Client: The target is a phosphopantetheine-binding protein from Actinomycetes.

Target sequence: MWDDRFEQILRPFLPFLPPQEELTPESDLKDLGLDSLGTVQLLGTLEEDYQVRFRDSALTMDTFRTAGVLWDTVRGMLQSTAS

Starting nanobody, numbered sequentially: AVQLQASGGGFVQPGGSLRLSCAASGFTFSTALMGWFRQAPGKEREFVSYIFIFFDLAYYADSVKGRFTISRDNSKNTVYLQMNSLRAEDTATYYCAKINYRLNPLSPGAAEYWGQGTQVTVSS

The two are predicted to dock like this:
Amino acid sequence: MWDDRFEQILRPFLPFLPPQEELTPESDLKDLGLDSLGTVQLLGTLEEDYQVRFRDSALTMDTFRTAGVLWDTVRGMLQSTAS
Amino acid sequence: AVQLQASGGGFVQPGGSLRLSCAASGFTFSTALMGWFRQAPGKEREFVSYIFIFFDLAYYADSVKGRFTISRDNSKNTVYLQMNSLRAEDTATYYCAKINYRLNPLSPGAAEYWGQGTQVTVSS
């Protein structure tokens, strides 16, 4: 699904996710505590860690809705930058 | 060239209201992180509010939360700061900024571009 690196980056931004609870692609990030500041900081952290830049075409209104959509967005950018 | 034109400052009594405007040009407005900072005499520039335009995600400093509202009009490439229930401690020069979200968005050091300031004075 996603690697441990993605989950390690994401979990600190989800204060309402218990440590023993599984993060799934359907997990709603806002319900798990991702707020406005967290979203901005998560975006910057992902860009720095994966060495990608979120382009306008990669962003949608749903990009930060669930862990699955966010991972798919990051994965798509990694495939583009690998070219 | 990037330009940020702030306006709407003035003199107002405590409890009053003002609306600041920041007209932007020279960059893609719809995906920008835009914000307001302020600087009182003898103090460092401090964070007031931001809006991540594309997601309509706003954030406020604790000192203004519930009193100030940031908004935008994409058709005019303009960000607004509605300031209600103004207090003497809100007196400052207010600056709009385009913020680099890859840095700490609450820090003045994250601003890529600054507008010229507009003075807000709250005095009885």
């Amino acid at each position: 699904m996603w690697d441990d690196r993605f989950e390690q980056i994401l979990r600190p931004f989800l204060p309402f996710l218990p440590p023993q609870e599984e993060l799934t692609p359907e997990s709603d990030l806002k319900d798990l505590g991702l707020d406005s500041l967290g979203t901005v900081q998560l975006l910057g952290t992902l860009e720095e860690d994966y060495q990608v830049r979120f382009r306008d075409s990669a962003l949608t209104m749903d990009t930060f809705r669930t862990a699955g959509v966010l991972w798919d967005t990051v994965r798509g950018m990694l495939q583009s930058t690998a070219s | 060239a990037v330009q940020l034109q702030a306006s709407g400052g003035g003199f107002v009594q405590p409890g009053g209201s003002l609306r600041l405007s920041c007209a932007a040009s020279g960059f893609t407005f719809s995906t920008a992180l835009m914000g307001w900072f302020r600087q009182a005499p003898g103090k460092e520039r401090e964070f007031v509010s931001y809006i991540f335009i594309f997601f309509d995600l706003a954030y406020y400093a604790d000192s203004v939360k519930g009193r100030f509202t940031i908004s935008r009009d994409n058709s005019k490439n303009t960000v607004y700061l509605q300031m209600n229930s103004l207090r003497a401690e809100d007196t400052a020069t207010y600056y709009c900024a385009k913020i680099n979200y890859r840095l700490n968005p609450l820090s003045p050091g994250a601003a890529e571009y600054w507008g010229q300031g507009t003075q807000v004075t709250v005095s009885s």

Consultant: All structures and binding outcomes here are computed predictions, not measurements.

Client: The binder's Y59 rests on target L37, and its R102 forms a salt bridge with target E47 while lying against the target's like-charged R53. Suppose Y59R+R102Q were present. Would this be a poorer binder?

Consultant: Yes, a far poorer one is predicted. No reliable pose emerges. Losing a hydrophobic contact and a salt bridge could explain that, but neither replacement can be singled out.

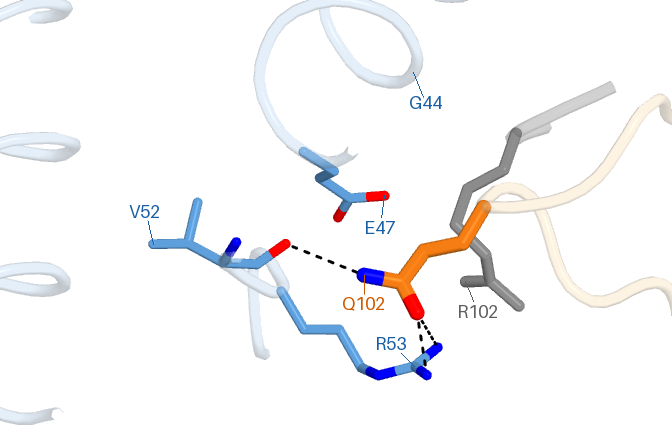
R102Q is shown near target G44, E47, V52 and R53, with the old side chain gray, the new one orange and target residues blue. The close-ups each come from a single predicted structure, whose polar contacts are dashed; the text follows the consensus of the predictions, so the two can differ.

Client: Binder L57 lies against target T39. What's the effect of L57Q?

Consultant: Negative, by prediction. The binder's placement becomes uncertain, so I can only infer that polar glutamine substitutes poorly for leucine's nonpolar packing.

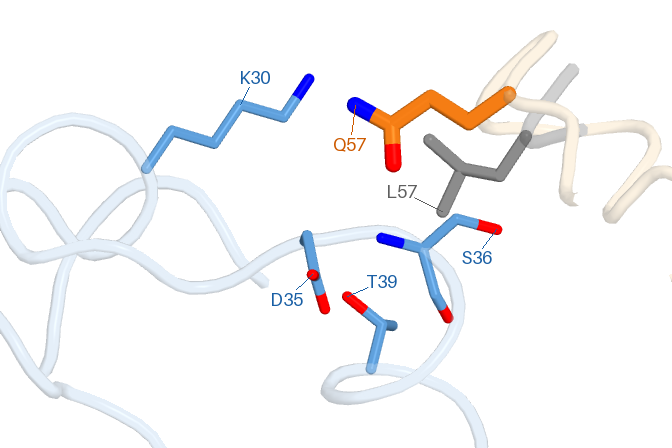
L57Q is shown with target K30, D35, S36 and T39.

Client: Binder T28 only grazes target D56. In which direction does T28K push binding?

Consultant: Nowhere much; predicted binding stays put. The lysine forms a salt bridge with target D56, while binder T31 stops packing against that residue. One contact seems to be traded for another, and the starting design remains the current lead.

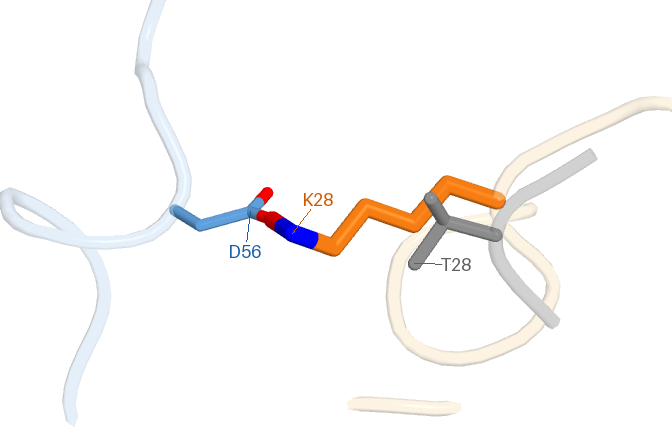
T28K is shown with target D56.

Client: Binder F54 touches target L59, T60 and M61. Can I order F54A without worrying about losing binding?

Consultant: Yes, binding is expected to improve. Alanine keeps only the contact with target L59, but binder T31 now reaches that leucine too, and binder F55 reaches target T60. Less bulk probably lets these neighbors settle closer. This variant becomes the current lead.

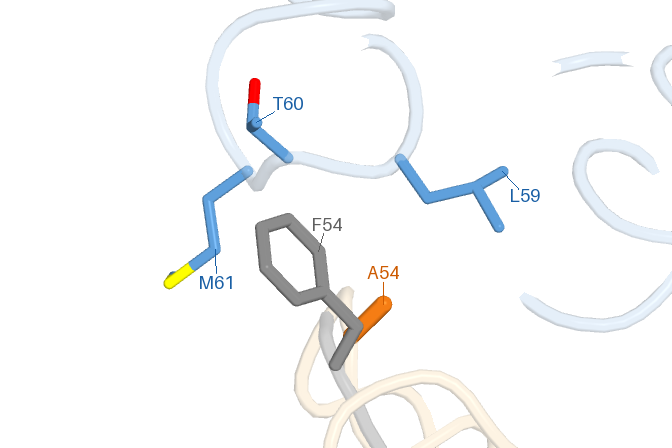
F54A is shown with target L59, T60 and M61.

Client: Binder L106 sits against target L37. Suppose L106I were added. Would binding suffer?

Consultant: Yes, it is predicted to weaken. Isoleucine hardly reaches target L37. It is just as hydrophobic but branches nearer the backbone, so shape is the likely problem.

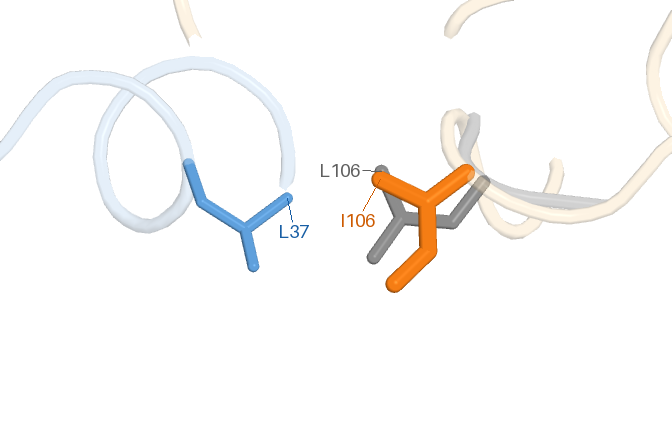
L106I is shown with target L37.

Client: In the current lead, L57 touches target S36 and T39. What does L57P do?

Consultant: The modelled effect is negative. Proline's backbone hydrogen-bonds to target S36 and binder F55 picks up target T39, but the leucine packing goes, as does the backbone bond from binder A58 to target S36. Proline's rigid ring may distort this stretch of CDR2.

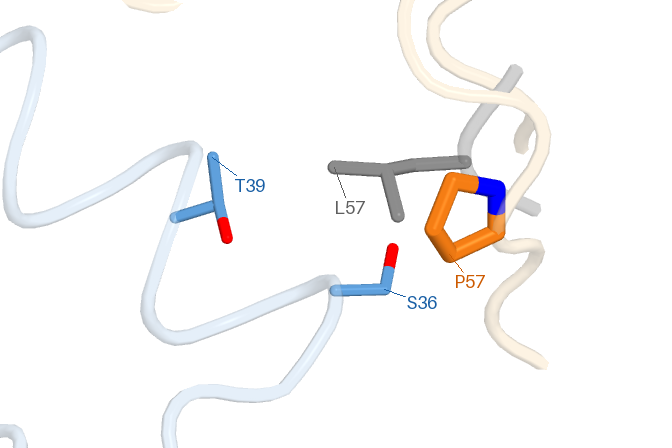
L57P is shown with target S36 and T39.

Client: Binder Y50 hydrogen-bonds to target S36 and the backbone of S36 and L37, and rests on target V40. Binder A54 touches target L59. Which way does Y50V+A54S move binding?

Consultant: Sharply downward, in the prediction. Valine makes no stable contact, and binder T31 and A58 lose their hydrogen bonds to the target. Serine bonds to the backbone of target L59, and binder F55 and L57 gain packing, without making up the loss. I suspect the missing tyrosine, though the serine's share is unknown.

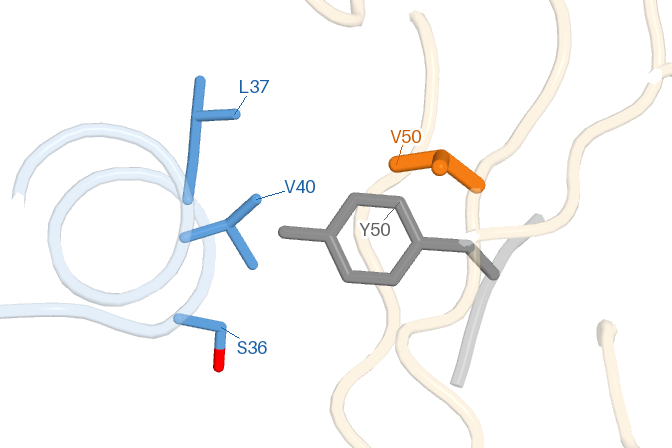
Y50V is shown with target S36, L37 and V40.

Client: Binder T31 touches target D56 and L59, hydrogen-bonding to the aspartate. Binder Y101 touches target L43 and E47, hydrogen-bonding to the glutamate. Can I safely order T31Y+Y101L?

Consultant: No, binding is expected to drop steeply. There is no dependable pose to inspect. Leucine cannot reproduce the tyrosine's hydrogen bond, and a ring at binder position 31 may be too large; either could contribute.

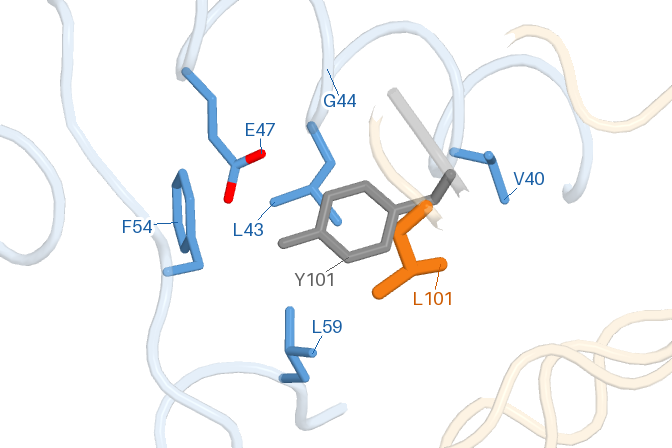
Y101L is shown with target V40, L43, G44, E47, F54 and L59.

Client: Binder P105 lies on target L37 and V40, by the patch where binder Y50 makes its hydrogen bonds. Would Y50W+P105W make a poorer binder?

Consultant: Yes, a much poorer one, as modelled. Binder W50 finds no lasting contact, and W105 touches only target V40. Binder F55 gains target M61, but T31 loses its hydrogen bond to the target. Two bulky indoles probably fit badly against this helix.

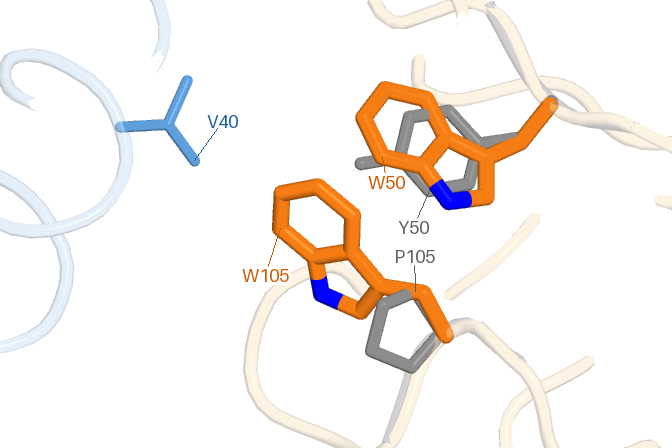
Y50W+P105W is shown with target V40, the old binder laid onto the new pose.

Client: Binder L33 just brushes target V40, while binder T31 contacts target D56 and L59. What's the verdict on T31N+L33W?

Consultant: Negative, and strongly so in the prediction. With no trustworthy pose, contacts cannot explain it. Tryptophan might crowd the interface, or asparagine might fail to stand in for threonine.

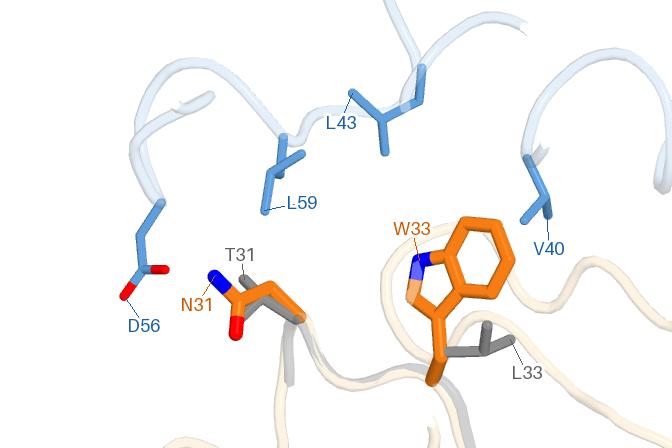
T31N+L33W is shown with target V40, L43, D56 and L59, the variant laid onto the earlier design's pose.

Client: Binder A54 rests on target L59. In which direction does A54M push binding?

Consultant: Downward, by computation. Methionine touches target T60 instead, and binder F55 loses its contact there. As with the original phenylalanine, a large side chain seems to get in its neighbor's way.

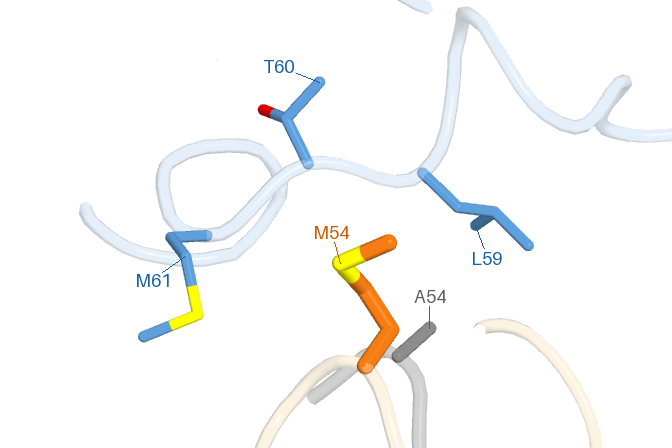
A54M is shown with target L59, T60 and M61.

Client: Binder F52 covers target V40 and L43, and binder Y50 hydrogen-bonds to target S36 and L37. Can I order Y50K+F52W without risking binding?

Consultant: No, a large loss is predicted. The complex has no convincing arrangement. Lysine would put a charge beside a mostly nonpolar patch and tryptophan needs extra room, but their effects cannot be separated.

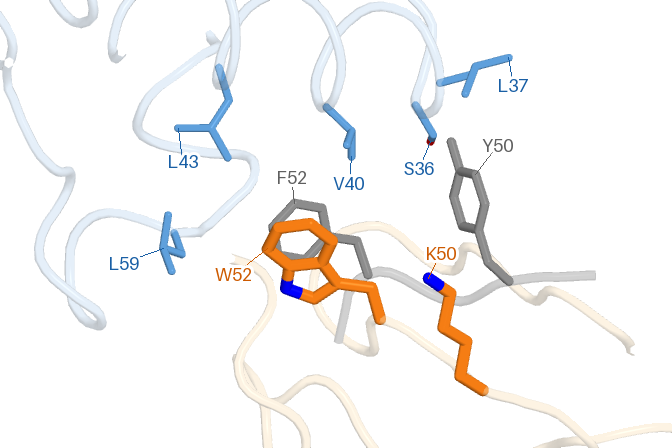
Y50K+F52W is shown with target S36, L37, V40, L43 and L59.

Client: Binder Y101 lies against target L43 and hydrogen-bonds to target E47. Suppose Y101A were present. Would binding be poorer?

Consultant: Yes, poorer binding is expected. Alanine merely skims target V40. It is presumably too short to supply the ring's packing, and it has no hydroxyl to offer the glutamate.

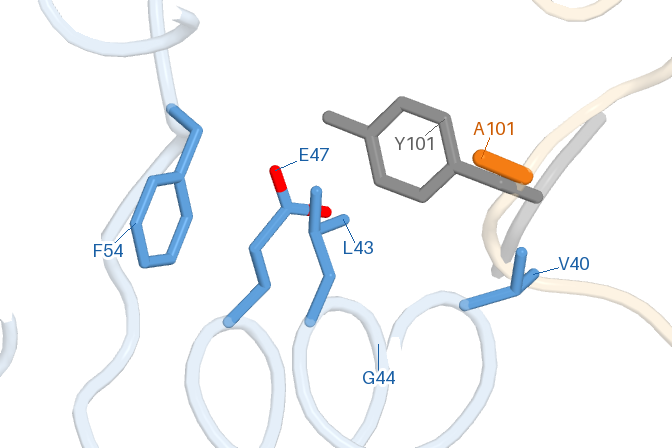
Y101A is shown with target V40, L43, G44, E47 and F54.

Client: Back to binder A54 and its contact with target L59. What's the effect of A54G?

Consultant: Positive, as predicted. Glycine itself makes only glancing contact, but binder F55 now also reaches target T39, L43 and M61, although binder T31 loses its hydrogen bond to target D56. Extra room or backbone freedom probably seats the neighboring ring better. The current lead now carries G54.

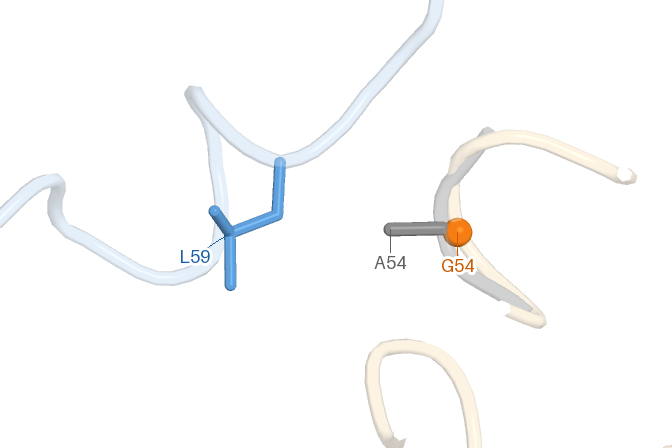
A54G is shown with target L59.

Client: Binder Y101 still touches target L43 and hydrogen-bonds to target E47. Where does Y101F send binding?

Consultant: Far downward, in the model. The ring touches target L43 and L59 but no longer engages E47. Only the hydroxyl is removed, which suggests that its bond to the target's glutamate matters greatly.

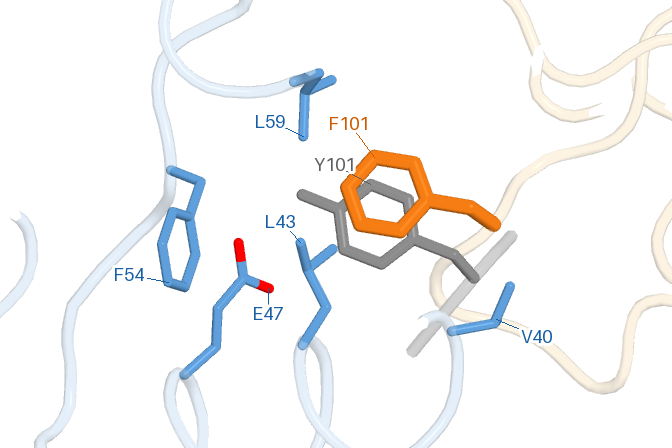
Y101F is shown with target V40, L43, E47, F54 and L59.

Client: Binder T31 rests on target D56 and L59, and binder L57 on target S36, T39 and M61. Is T31D+L57F safe to order?

Consultant: No, predicted binding falls heavily. Phenylalanine keeps leucine's partners, while the new aspartate sits near the negatively charged target D56. Binder Y101 gains target G44, but binder Y50 loses a hydrogen bond to target S36. Charge repulsion is a plausible cause, though this pair doesn't isolate it.

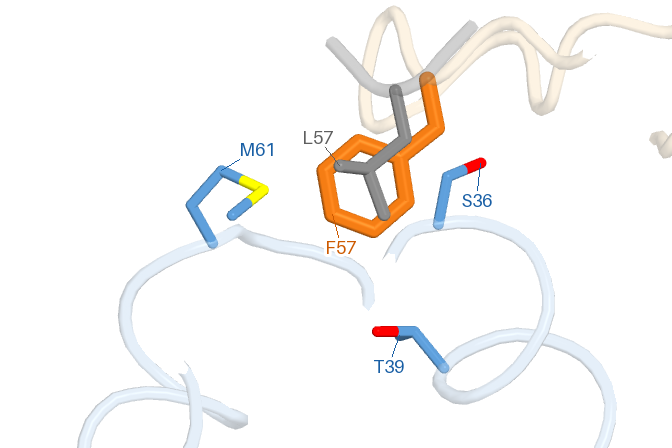
L57F is shown with target S36, T39 and M61.

Client: Binder L106 leans on target L37. Would L106V leave me with a poorer binder?

Consultant: Yes, according to the prediction. Valine scarcely meets target L37, much like isoleucine. Both branch close to the backbone, so leucine's reach appears to be what counts.

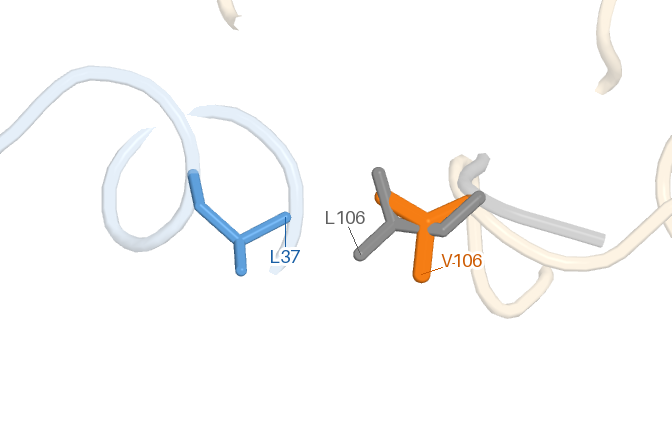
L106V is shown with target L37.

Client: Binder G54 grazes target L59, T60 and M61, and binder Y101 engages target L43 and E47. What's the effect of G54P+Y101R?

Consultant: Negative, with a large computed loss. Proline touches target L59. Arginine lies on target L43, forms a salt bridge with target E47 and hydrogen-bonds to the backbone of target F54. Those contacts look favorable and don't explain the drop. However, binder F55 and L57 lose some packing and Y50 loses a bond to target S36, so the pair may unsettle CDR2.

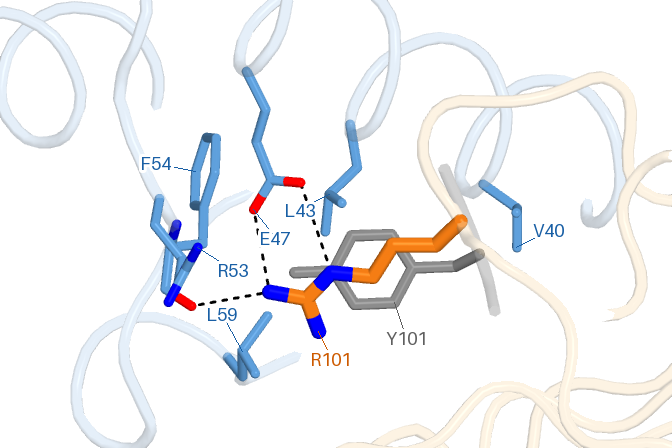
Y101R is shown with target V40, L43, E47, R53, F54 and L59.

Client: Binder F55 touches target T39, L43, L59, T60, M61 and F64, and the backbone of binder A58 hydrogen-bonds to target S36. Which way does F55L+A58T push binding?

Consultant: Upward, by prediction, so both replacements are kept. Leucine retains target L59, T60 and F64, and threonine preserves the backbone bond. Binder T31 regains its hydrogen bond to target D56, the binder's own D56 takes over from L57 against target M61, and binder R102 no longer sits against target R53. A better overall fit with less repulsion may be responsible, but neither replacement can take the credit alone.

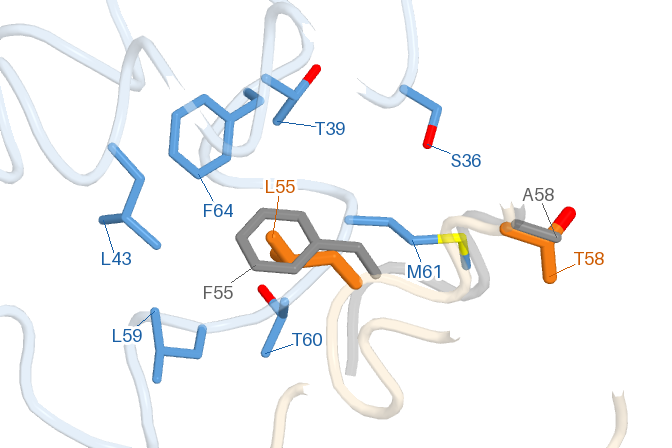
F55L+A58T is shown with target S36, T39, L43, L59, T60, M61 and F64.

Client: Which variant is best overall?

Consultant: The one carrying F54G+F55L+A58T relative to the start. Its predicted binding is far better than the starting design's, and its interface is modelled with confidence.

Its sequence: AVQLQASGGGFVQPGGSLRLSCAASGFTFSTALMGWFRQAPGKEREFVSYIFIGLDLTYYADSVKGRFTISRDNSKNTVYLQMNSLRAEDTATYYCAKINYRLNPLSPGAAEYWGQGTQVTVSS

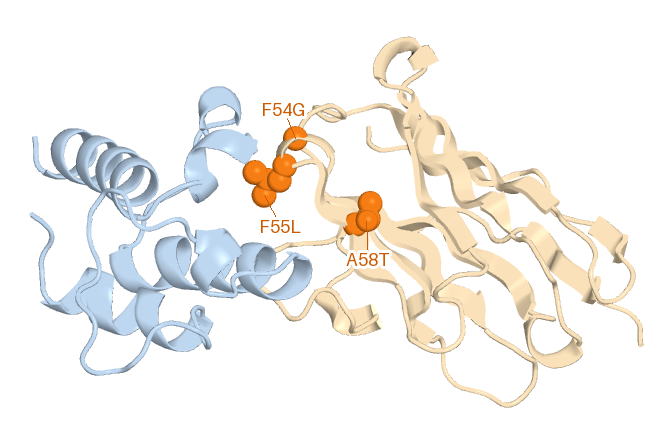
The whole final complex is shown with the target pale blue, the binder pale orange and side chains that differ from the start as orange spheres.

Client: So what does this target want from a binder?

Consultant: The predictions favor nonpolar cover for the target helix bearing L37, V40 and L43, supplied by binder F52, Y59, P105 and L106, with polar anchors on either side. On one side, binder Y50 and the backbone of position 58 hydrogen-bond around target S36. On the other, binder Y101 offers its hydroxyl to target E47, and binder R102 pairs with target E47 and E48.

Against target L59, T60 and F64, they favor a hydrophobic residue at binder position 55, best as leucine alongside T58, with a very small neighbor at 54, preferably glycine. Leucine suits binder positions 57 and 106, and binder T31 provides a small polar partner for target D56.

In the binder, they argue against bulk at 54, glutamine or proline at 57, isoleucine or valine at 106, and giving up Y101. Replacing Y50, adding tryptophans along the target helix or placing an acid beside target D56 also looks unfavorable, although that evidence comes only from paired replacements.